User: The target is a 4'-phosphopantetheinyl transferase family protein from an unclassified Mesorhizobium, and the binder is a nanobody, numbered sequentially along its chain.

Target: MTKETADPNRIDLWYARLEDFTEEEQAACLRLSSPLERQRYEAFKSRDAGLQYLAGRGLVRTTLSRYRNIAPQDWRFLANRNERPFLDPELGVANLHFNLSHTRGLVACVVGAIEEIGVDVERRDRDAGLDELAPVVLAPVEKERFAKLPRDLQPEFFFAHWTLKEAYVKARGMGLSLPVQEICLDIASSPPTMSFAGAIDDDPARWRLWTLRPTVEHIVGVAAAPAGGQLSLNARQTRVINRD

Starting nanobody: EVQLLESGGGLVQPGGSLRLSCAASGRTSGLKGTGWFRQAPGKGREFVATINITYGFTYYGDSVKGRFTISRDNSKNTAYLQMNSLRAEDTAVYYCAASENWSGFGSEEDEYQYWGQGTQVTVSS

Folding the sequences together gives this model.
């Protein structure tokens, strides 16, 4: 059984479909969960929201165990001001970082030796509320491009931008919202690129971005800022409870 | 855990106004958004309004656009729904909901992890 390497030149995206998340696997996730995580799970009123939470926490625990000889139930997390989990420094684990995202039908976790990593997953077939959301999310040039698209193409365009902007914001790890309208993306390039208008104190050239479409319903944005050199993304589908 | 308490419901005449409040308590620091849903007798639950806490954007159901306004007081962890020009069809139990994992527009029930018990709004002469 070979452990994964937390290589500074590679990040790994692990994702699991909730349609594959069996009752047996749900029970296993509960057994791996901390008392606080179990309490939070039991408090959810929506079954789907609860399953997303359970699968997300289970995926993180089982995935991190692929990289270190720590059992899934033995990982400890703290939460930042936005309730985003990170590894408890008292574990003494170096050069291992993660970020988690989930939505209806999918959970995803990005892992690597890079501290500034982020992931966001969304359903790309939603169109309700785009007219209200686009003005507050899209940069001016992006709004012009959005408005010129046929209506049936607007959701895909919007969520390709949204997921990358959210991944970037999460990777920056700040407690405050960045002005996402000042992030300008070129999603037509391969890989996607970004630039900043005015207010963002960061160098866009240090970032690598990826857009993935693991299912017909989902789009995933990933952002990472390596210390230097080339960075690759390895994307893999998994079960929340794995045997590897 | 997060607890939500709605208040401000009651009986009002058509054309009148009410302001609903949703006070959040407990582990509120991770909340990303607050929404309002309503359920009329014999009907399914309907999306009313949402406010994203991080970016401040709002979104409204078609049946209430222009008449209802959602807002938030971050210092009190309280969201408000100002309901103006009330109509008989606005009669319902109104539920507050809160999300700590905002992965969409906030218009769908499965985006909300915490729910209040509801407050009755009745519009009749």
């Amino acid at each position: 059984m070979t452990k994964e390497t937390a290589d500074p030149n590679r990040i790994d995206l692990w994702y699991a479909r909730l349609e594959d998340f069996t009752e047996e696997e749900q029970a296993a996730c509960l057994r791996l969960s901390s008392p606080l995580e179990r309490q939070r799970y039991e408090a959810f009123k929506s079954r789907d929201a609860g399953l997303q939470y359970l699968a997300g926490r289970g995926l993180v625990r089982t995935t991190l165990s692929r990289y270190r000889n720590i059992a899934p139930q033995d990982w400890r997390f703290l939460a930042n001001r936005n309730e985003r989990p990170f590894l408890d420094p008292e574990l003494g684990v170096a050069n291992l970082h993660f970020n988690l995202s989930h939505t209806r039908g999918l959970v995803a976790c990005v892992v690597g030796a890079i501290e500034e990593i982020g992931v966001d997953v969304e359903r790309r077939d939603r169109d309700a509320g785009l007219d209200e959301l686009a003005p507050v999310v899209l940069a001016p040039v992006e709004k012009e491009r959005f408005a010129k698209l046929p209506r049936d193409l607007q959701p895909e365009f919007f969520f390709a931008h949204w997921t990358l902007k959210e991944a970037y914001v999460k990777a920056r790890g700040m407690g405050l919202s960045l002005p996402v309208q000042e992030i300008c993306l070129d999603i037509a390039s391969s890989p996607p690129t970004m630039s900043f208008a005015g207010a963002i104190d960061d160098d866009p050239a240090r970032w690598r971005l990826w857009t993935l479409r693991p299912t017909v319903e989902h789009i995933v944005g990933v952002a990472a800022a390596p210390a230097g050199g080339q960075l690759s993304l390895n994307a893999r589908q998994t079960r929340v409870i794995n045997r590897d | 855990e997060v607890q939500l308490l709605e208040s401000g419901g009651g009986l009002v005449q058509p054309g009148g106004s009410l302001r609903l409040s949703c006070a959040a308590s407990g582990r509120t620091s991770g909340l990303k958004g607050t929404g309002w849903f309503r359920q009329a007798p014999g009907k399914g639950r309907e999306f009313v309004a949402t406010i994203n806490i991080t970016y401040g954007f709002t979104y409204y159901g078609d049946s209430v656009k222009g008449r209802f306004t959602i807002s938030r007081d971050n210092s009190k962890n309280t969201a408000y729904l100002q309901m103006n020009s009330l109509r008989a069809e606005d009669t319902a139990v109104y539920y507050c909901a809160a999300s700590e994992n905002w992965s969409g527009f906030g218009s769908e029930e499965d985006e909300y992890q915490y729910w209040g018990q509801g407050t009755q709004v009745t519009v009749s002469s």

How does the starting design sit?

Expert: Nothing here is measured; every structure and outcome is a computed prediction. In CDR3, binder F105 lies among target residues including L133, F158 and F159, N101 hydrogen-bonds to target H102, and acidic side chains pair with target R104 and R126. In CDR2, Y55 rests against target W162, E166 and V180, and F57 against target L133 and V136. In CDR1, S29 hydrogen-bonds to target E83.

User: The first step makes K32R in CDR1, with G104P and S107D in CDR3. What happens?

Expert: Predicted affinity is higher, and this becomes the running best. Binder G104 only grazed the target, whereas proline nestles against target F158, F159 and W162. Binder D107 gains a salt bridge to target R126, and R32 gains one to target E166. A nonpolar ring suits an aromatic patch, but the substitutions share the credit.

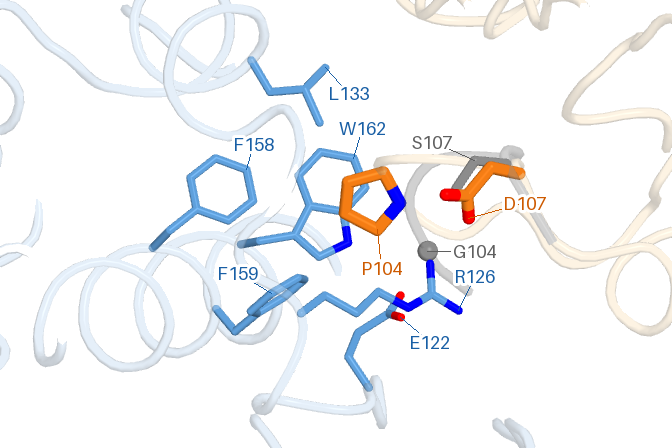
G104P and S107D near target R126, F158, F159 and W162, with old side chains gray, new ones orange and target residues blue. Each close-up shows one of several predicted models, with close polar atoms joined by dashes; the text follows the consensus of the predictions, so the two can differ.

User: What about N101K in CDR3?

Expert: It is predicted to stabilize the complex and is carried forward. Asparagine hydrogen-bonded to target H102. Lysine instead forms salt bridges with target D120 and E122 and hydrogen-bonds to the backbone of target V121. Its long, positive side chain probably suits this acidic site well enough to outweigh losses elsewhere, including binder R32's bridge to target E166.

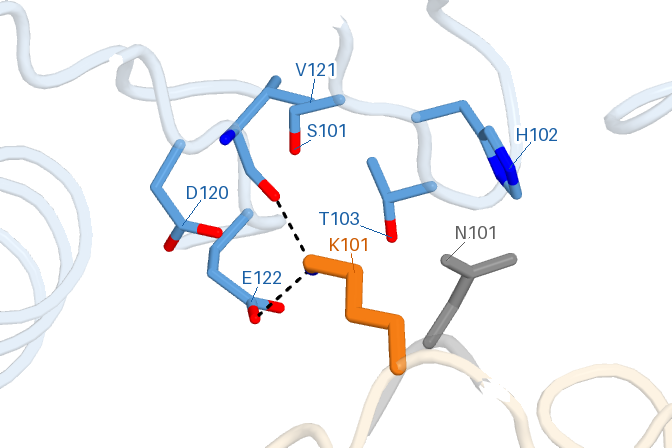
N101K with target H102, D120, V121 and E122.

User: Next come Y55K in CDR2, and D110I and Y114I in CDR3.

Expert: Predicted affinity is lower, so the running best stands. Binder position 55 loses its packing against target V180, and 114 loses target F44. Binder I110 lies against target D48, A49 and Q52 but cannot keep the salt bridge to target R104. The lost aromatic packing may matter, though no substitution is isolated.

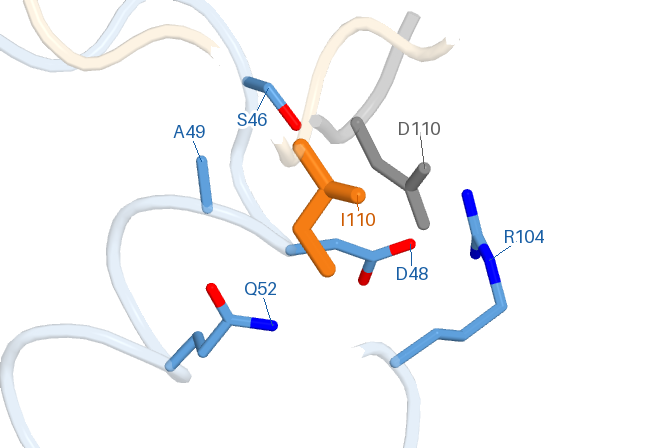
D110I with target D48, A49, Q52 and R104.

User: And G30P in CDR1, Y59V in CDR2, and F105L and Y112R in CDR3?

Expert: The set is predicted to destabilize the complex greatly and is dropped. Binder V59 no longer reaches target E132, L105 trades target R123 for A128, P30 settles against target E83, and R112 stays peripheral. Binder K101 also loses its salt bridge to target D120, so some of the cost may be indirect.

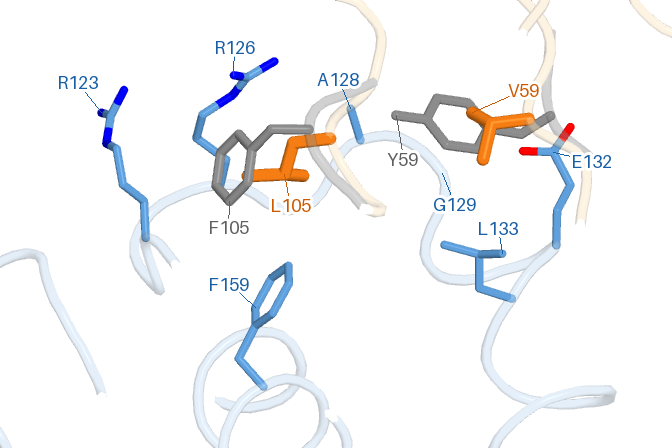
F105L and Y59V with target R123, R126, A128, E132, L133 and F159.

User: What does S103I do in CDR3?

Expert: Predicted affinity is much lower, and serine stays. Its hydroxyl hydrogen-bonded to target E122, while isoleucine finds no lasting contact. Binder F57 also loses target V137 and W162. A branched, nonpolar side chain seems poorly suited beside this carboxylate.

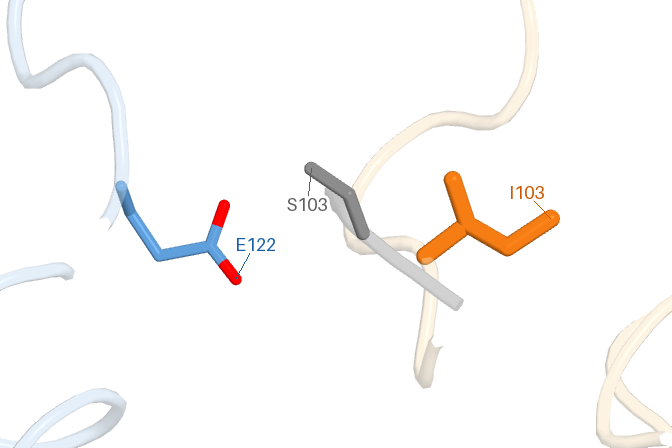
S103I beside target E122.

User: How about S29L in CDR1, with K101P, P104F and E111R in CDR3?

Expert: They are predicted to destabilize the complex severely and are not kept. The nanobody shifts its pose. Binder P101 gives up the salt bridges to target D120 and E122, and F104 merely brushes target W162, where proline sat snugly. Binder L29 loses the hydrogen bond to target E83. Binder R111 pairs with target E122 but comes near the positive target R126.

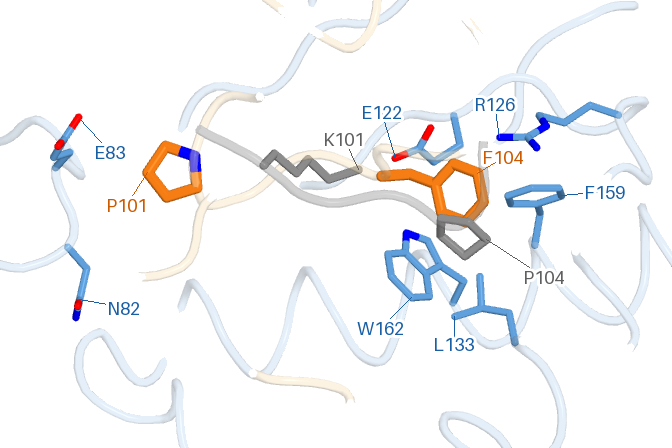
P104F and K101P, with the old binder laid onto the new pose, near target E83, E122, F159 and W162.

User: Now Y55V and F57N in CDR2, with P104D in CDR3?

Expert: Predicted affinity is far lower, so the running best is unchanged. The variant cannot be placed reliably, leaving its contacts unknown. The replaced residues together covered a hydrophobic surface including target L133, F158, F159, W162 and V180. Shrinking the aromatics and putting a charge there plausibly undermines that fit.

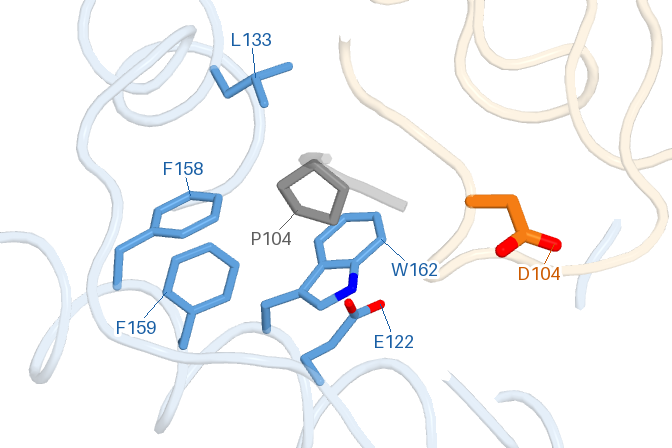
P104D, with the variant laid onto the earlier design's pose, near target L133, F158, F159 and W162.

User: What follows from Y55L in CDR2, with F105G and E111D in CDR3?

Expert: This step is predicted to stabilize the complex and becomes the running best. Binder position 55 moves from target V180 to V137 and W162, nonpolar partners that suit leucine. Binder D111 makes a salt bridge to target R126, which glutamate was not making. Binder G105 gives up phenylalanine's packing against target R123, R126 and F159, so that ring appears dispensable in this combination.

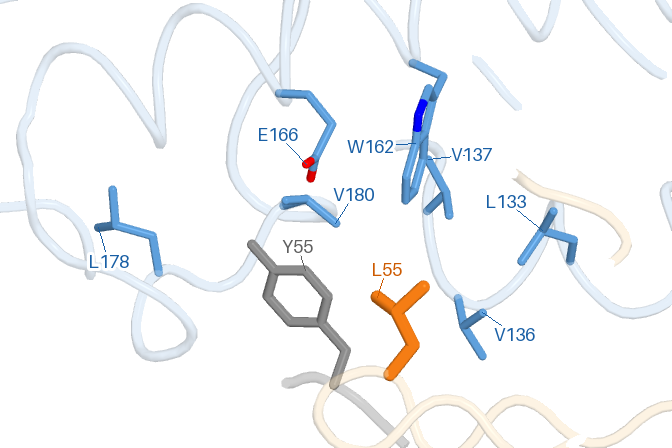
Y55L with target V137, W162 and V180.

User: And S29N in CDR1?

Expert: Predicted affinity is essentially unchanged, and serine is retained. In the running best it hydrogen-bonds to the backbone of target R81, while asparagine only skims target R81, N82 and E83. That bond apparently contributes little.

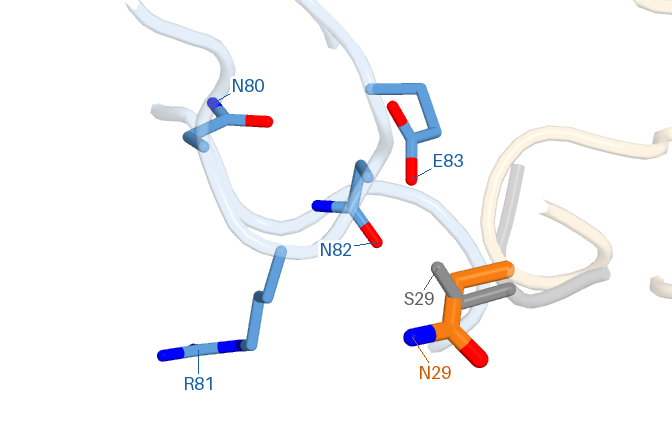
S29N with target R81, N82 and E83.

User: What about G105E in CDR3?

Expert: It is predicted to destabilize the complex sharply, so glycine remains. Glycine made only light contact, whereas glutamate gains a salt bridge to target R126 and a hydrogen bond to the backbone of target A128. Those gains do not explain the result. The cost may lie elsewhere, as binder S103 loses its bond to target E122 and L55 loses target V137.

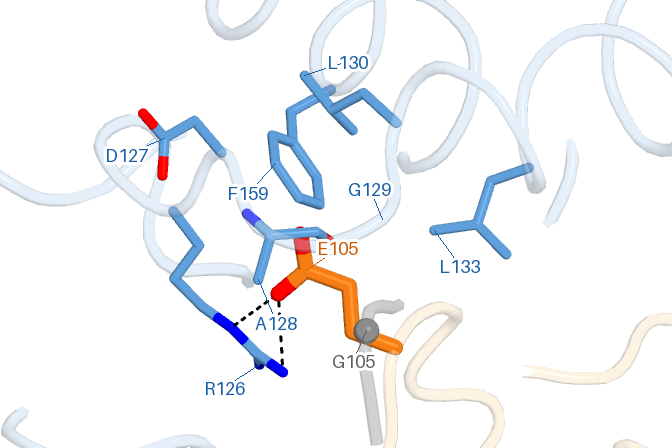
G105E with target R126, A128 and L133.

User: Next are T54W and F57Y in CDR2, with D110H and Y114D in CDR3.

Expert: Predicted affinity stays about level, and none is carried forward. Binder W54 still lies against target L176, and Y57 against target G129, E132 and L133. Binder H110 touches target R104 without the former salt bridge. Binder D114 turns a hydrogen bond with target R40 into a salt bridge, but binder E100 loses its own bridge to that arginine, so these changes may cancel.

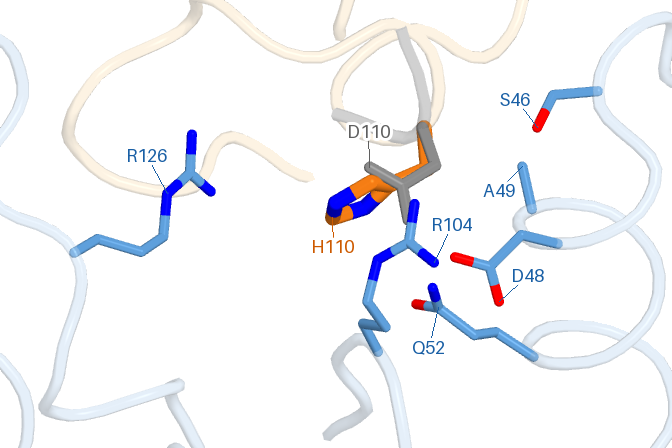
D110H with target D48 and R104.

User: How do S29K in CDR1, L55S in CDR2 and K101F in CDR3 fare?

Expert: Predicted affinity is far lower, and the running best holds. Binder F101 lies against target F44 and H102 but cannot pair with target D120 and E122. Binder S55 loses target V137 and W162, and K29 loses the backbone bond to target R81. Both charge pairing and hydrophobic cover disappear, and either could be responsible.

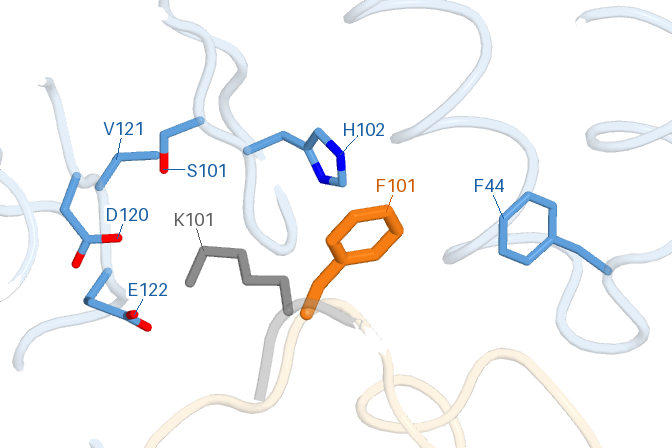
K101F with target F44, H102, D120 and E122.

User: And D110W in CDR3?

Expert: It is predicted to leave stability about the same, so aspartate stays. Aspartate paired with target R104 but sat near the negative target D48. Tryptophan instead rests against target R104, R123 and R126, while binder E108 loses its bridges to target R104 and R123. Aromatic packing against arginines may roughly offset the lost charge pairs.

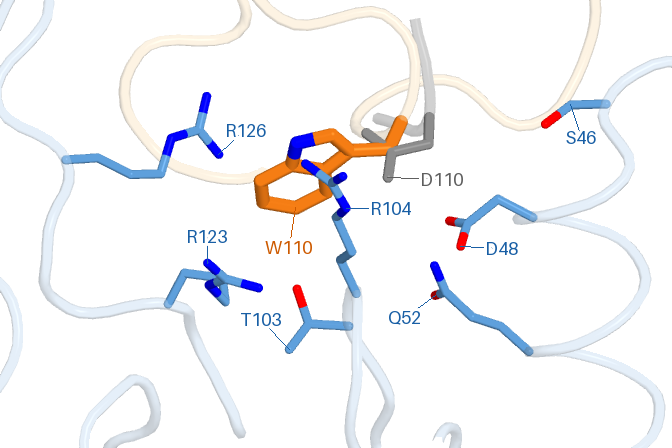
D110W with target D48, R104, R123 and R126.

User: What about K101R, W102F and Q113D, all in CDR3?

Expert: They are predicted to destabilize the complex and are set aside. Binder R101 still touches target H102 but loses lysine's bonds to target D120, V121 and E122, suggesting that positive charge alone is insufficient. Binder F102 keeps target W162 but loses L133, which tryptophan reached. Binder position 113 remains against target F44.

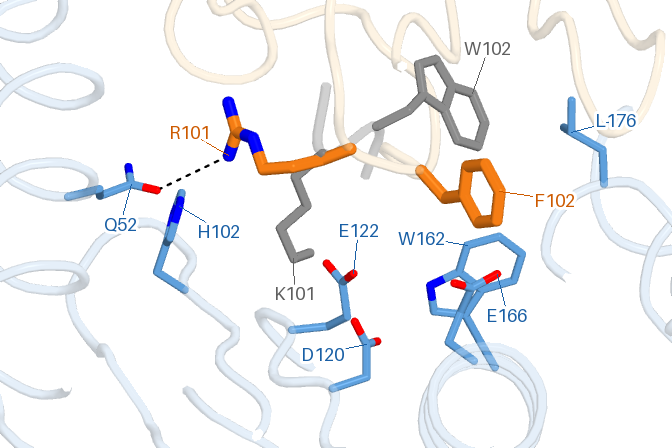
K101R and W102F with target H102, D120, E122 and W162.

User: And T54S and F57Y in CDR2, with S103N and G106A in CDR3?

Expert: Predicted affinity is higher, making this the running best. Binder S54 keeps target L176, Y57 keeps target G129, E132 and L133, and A106, like glycine, just grazes target R126. Binder N103 stays near target E122 without serine's hydrogen bond, so losing that bond is unlikely to explain isoleucine's effect by itself. Binder K101 gains a hydrogen bond to the backbone of target H102, but the contacts do not clearly account for the improvement.

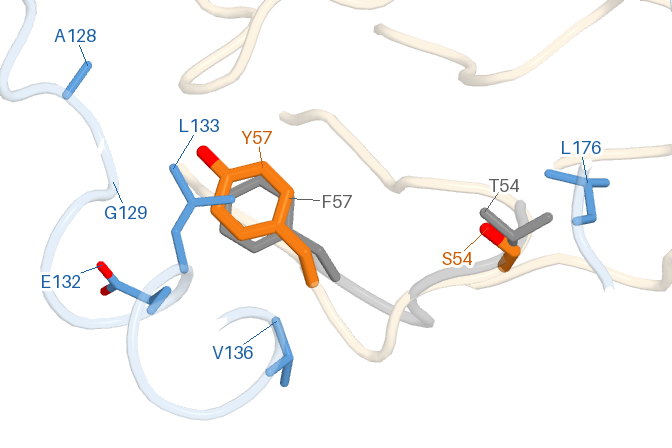
F57Y and T54S with target G129, E132, L133 and L176.

User: Which design is best overall?

Expert: The one from that last step, with a confidently modelled interface and far higher predicted affinity than the start. It carries K32R, T54S, Y55L, F57Y, N101K, S103N, G104P, F105G, G106A, S107D and E111D.

Final nanobody: EVQLLESGGGLVQPGGSLRLSCAASGRTSGLRGTGWFRQAPGKGREFVATINISLGYTYYGDSVKGRFTISRDNSKNTAYLQMNSLRAEDTAVYYCAASEKWNPGADEEDDYQYWGQGTQVTVSS

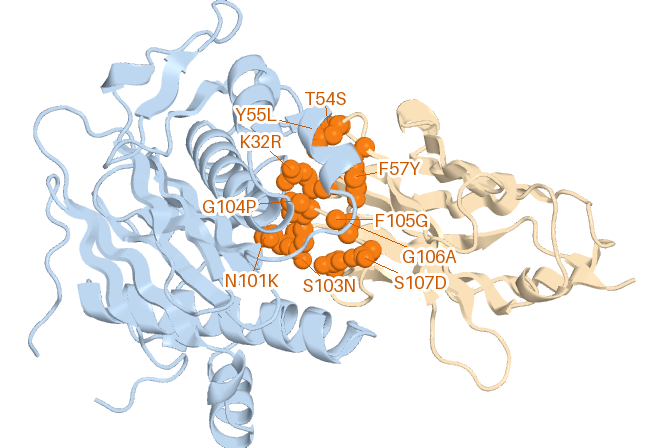
The final complex, with the target pale blue, the binder pale orange and side chains that differ from the start as orange spheres.

User: What does this target want from a binder?

Expert: The predictions most clearly favor lysine at binder position 101, reaching target D120 and E122. They also favor nonpolar cover of target L133, F158, F159 and W162, supplied by binder P104, W102 and L55, with aromatics at binder 57 and 59 along target G129 and E132. Acidic residues at binder 107, 108 and 111 complement target R104, R123 and R126, and binder R32 pairs with target E166. Most of these preferences come from grouped substitutions, so their individual worth is uncertain.

Binder positions 29 and 110 tolerate some change, while 103 seems to prefer a small polar side chain. The predictions argue against isoleucine at 103 and glutamate at 105 and, less directly, against replacing K101 or P104 or putting lysine or serine at 55.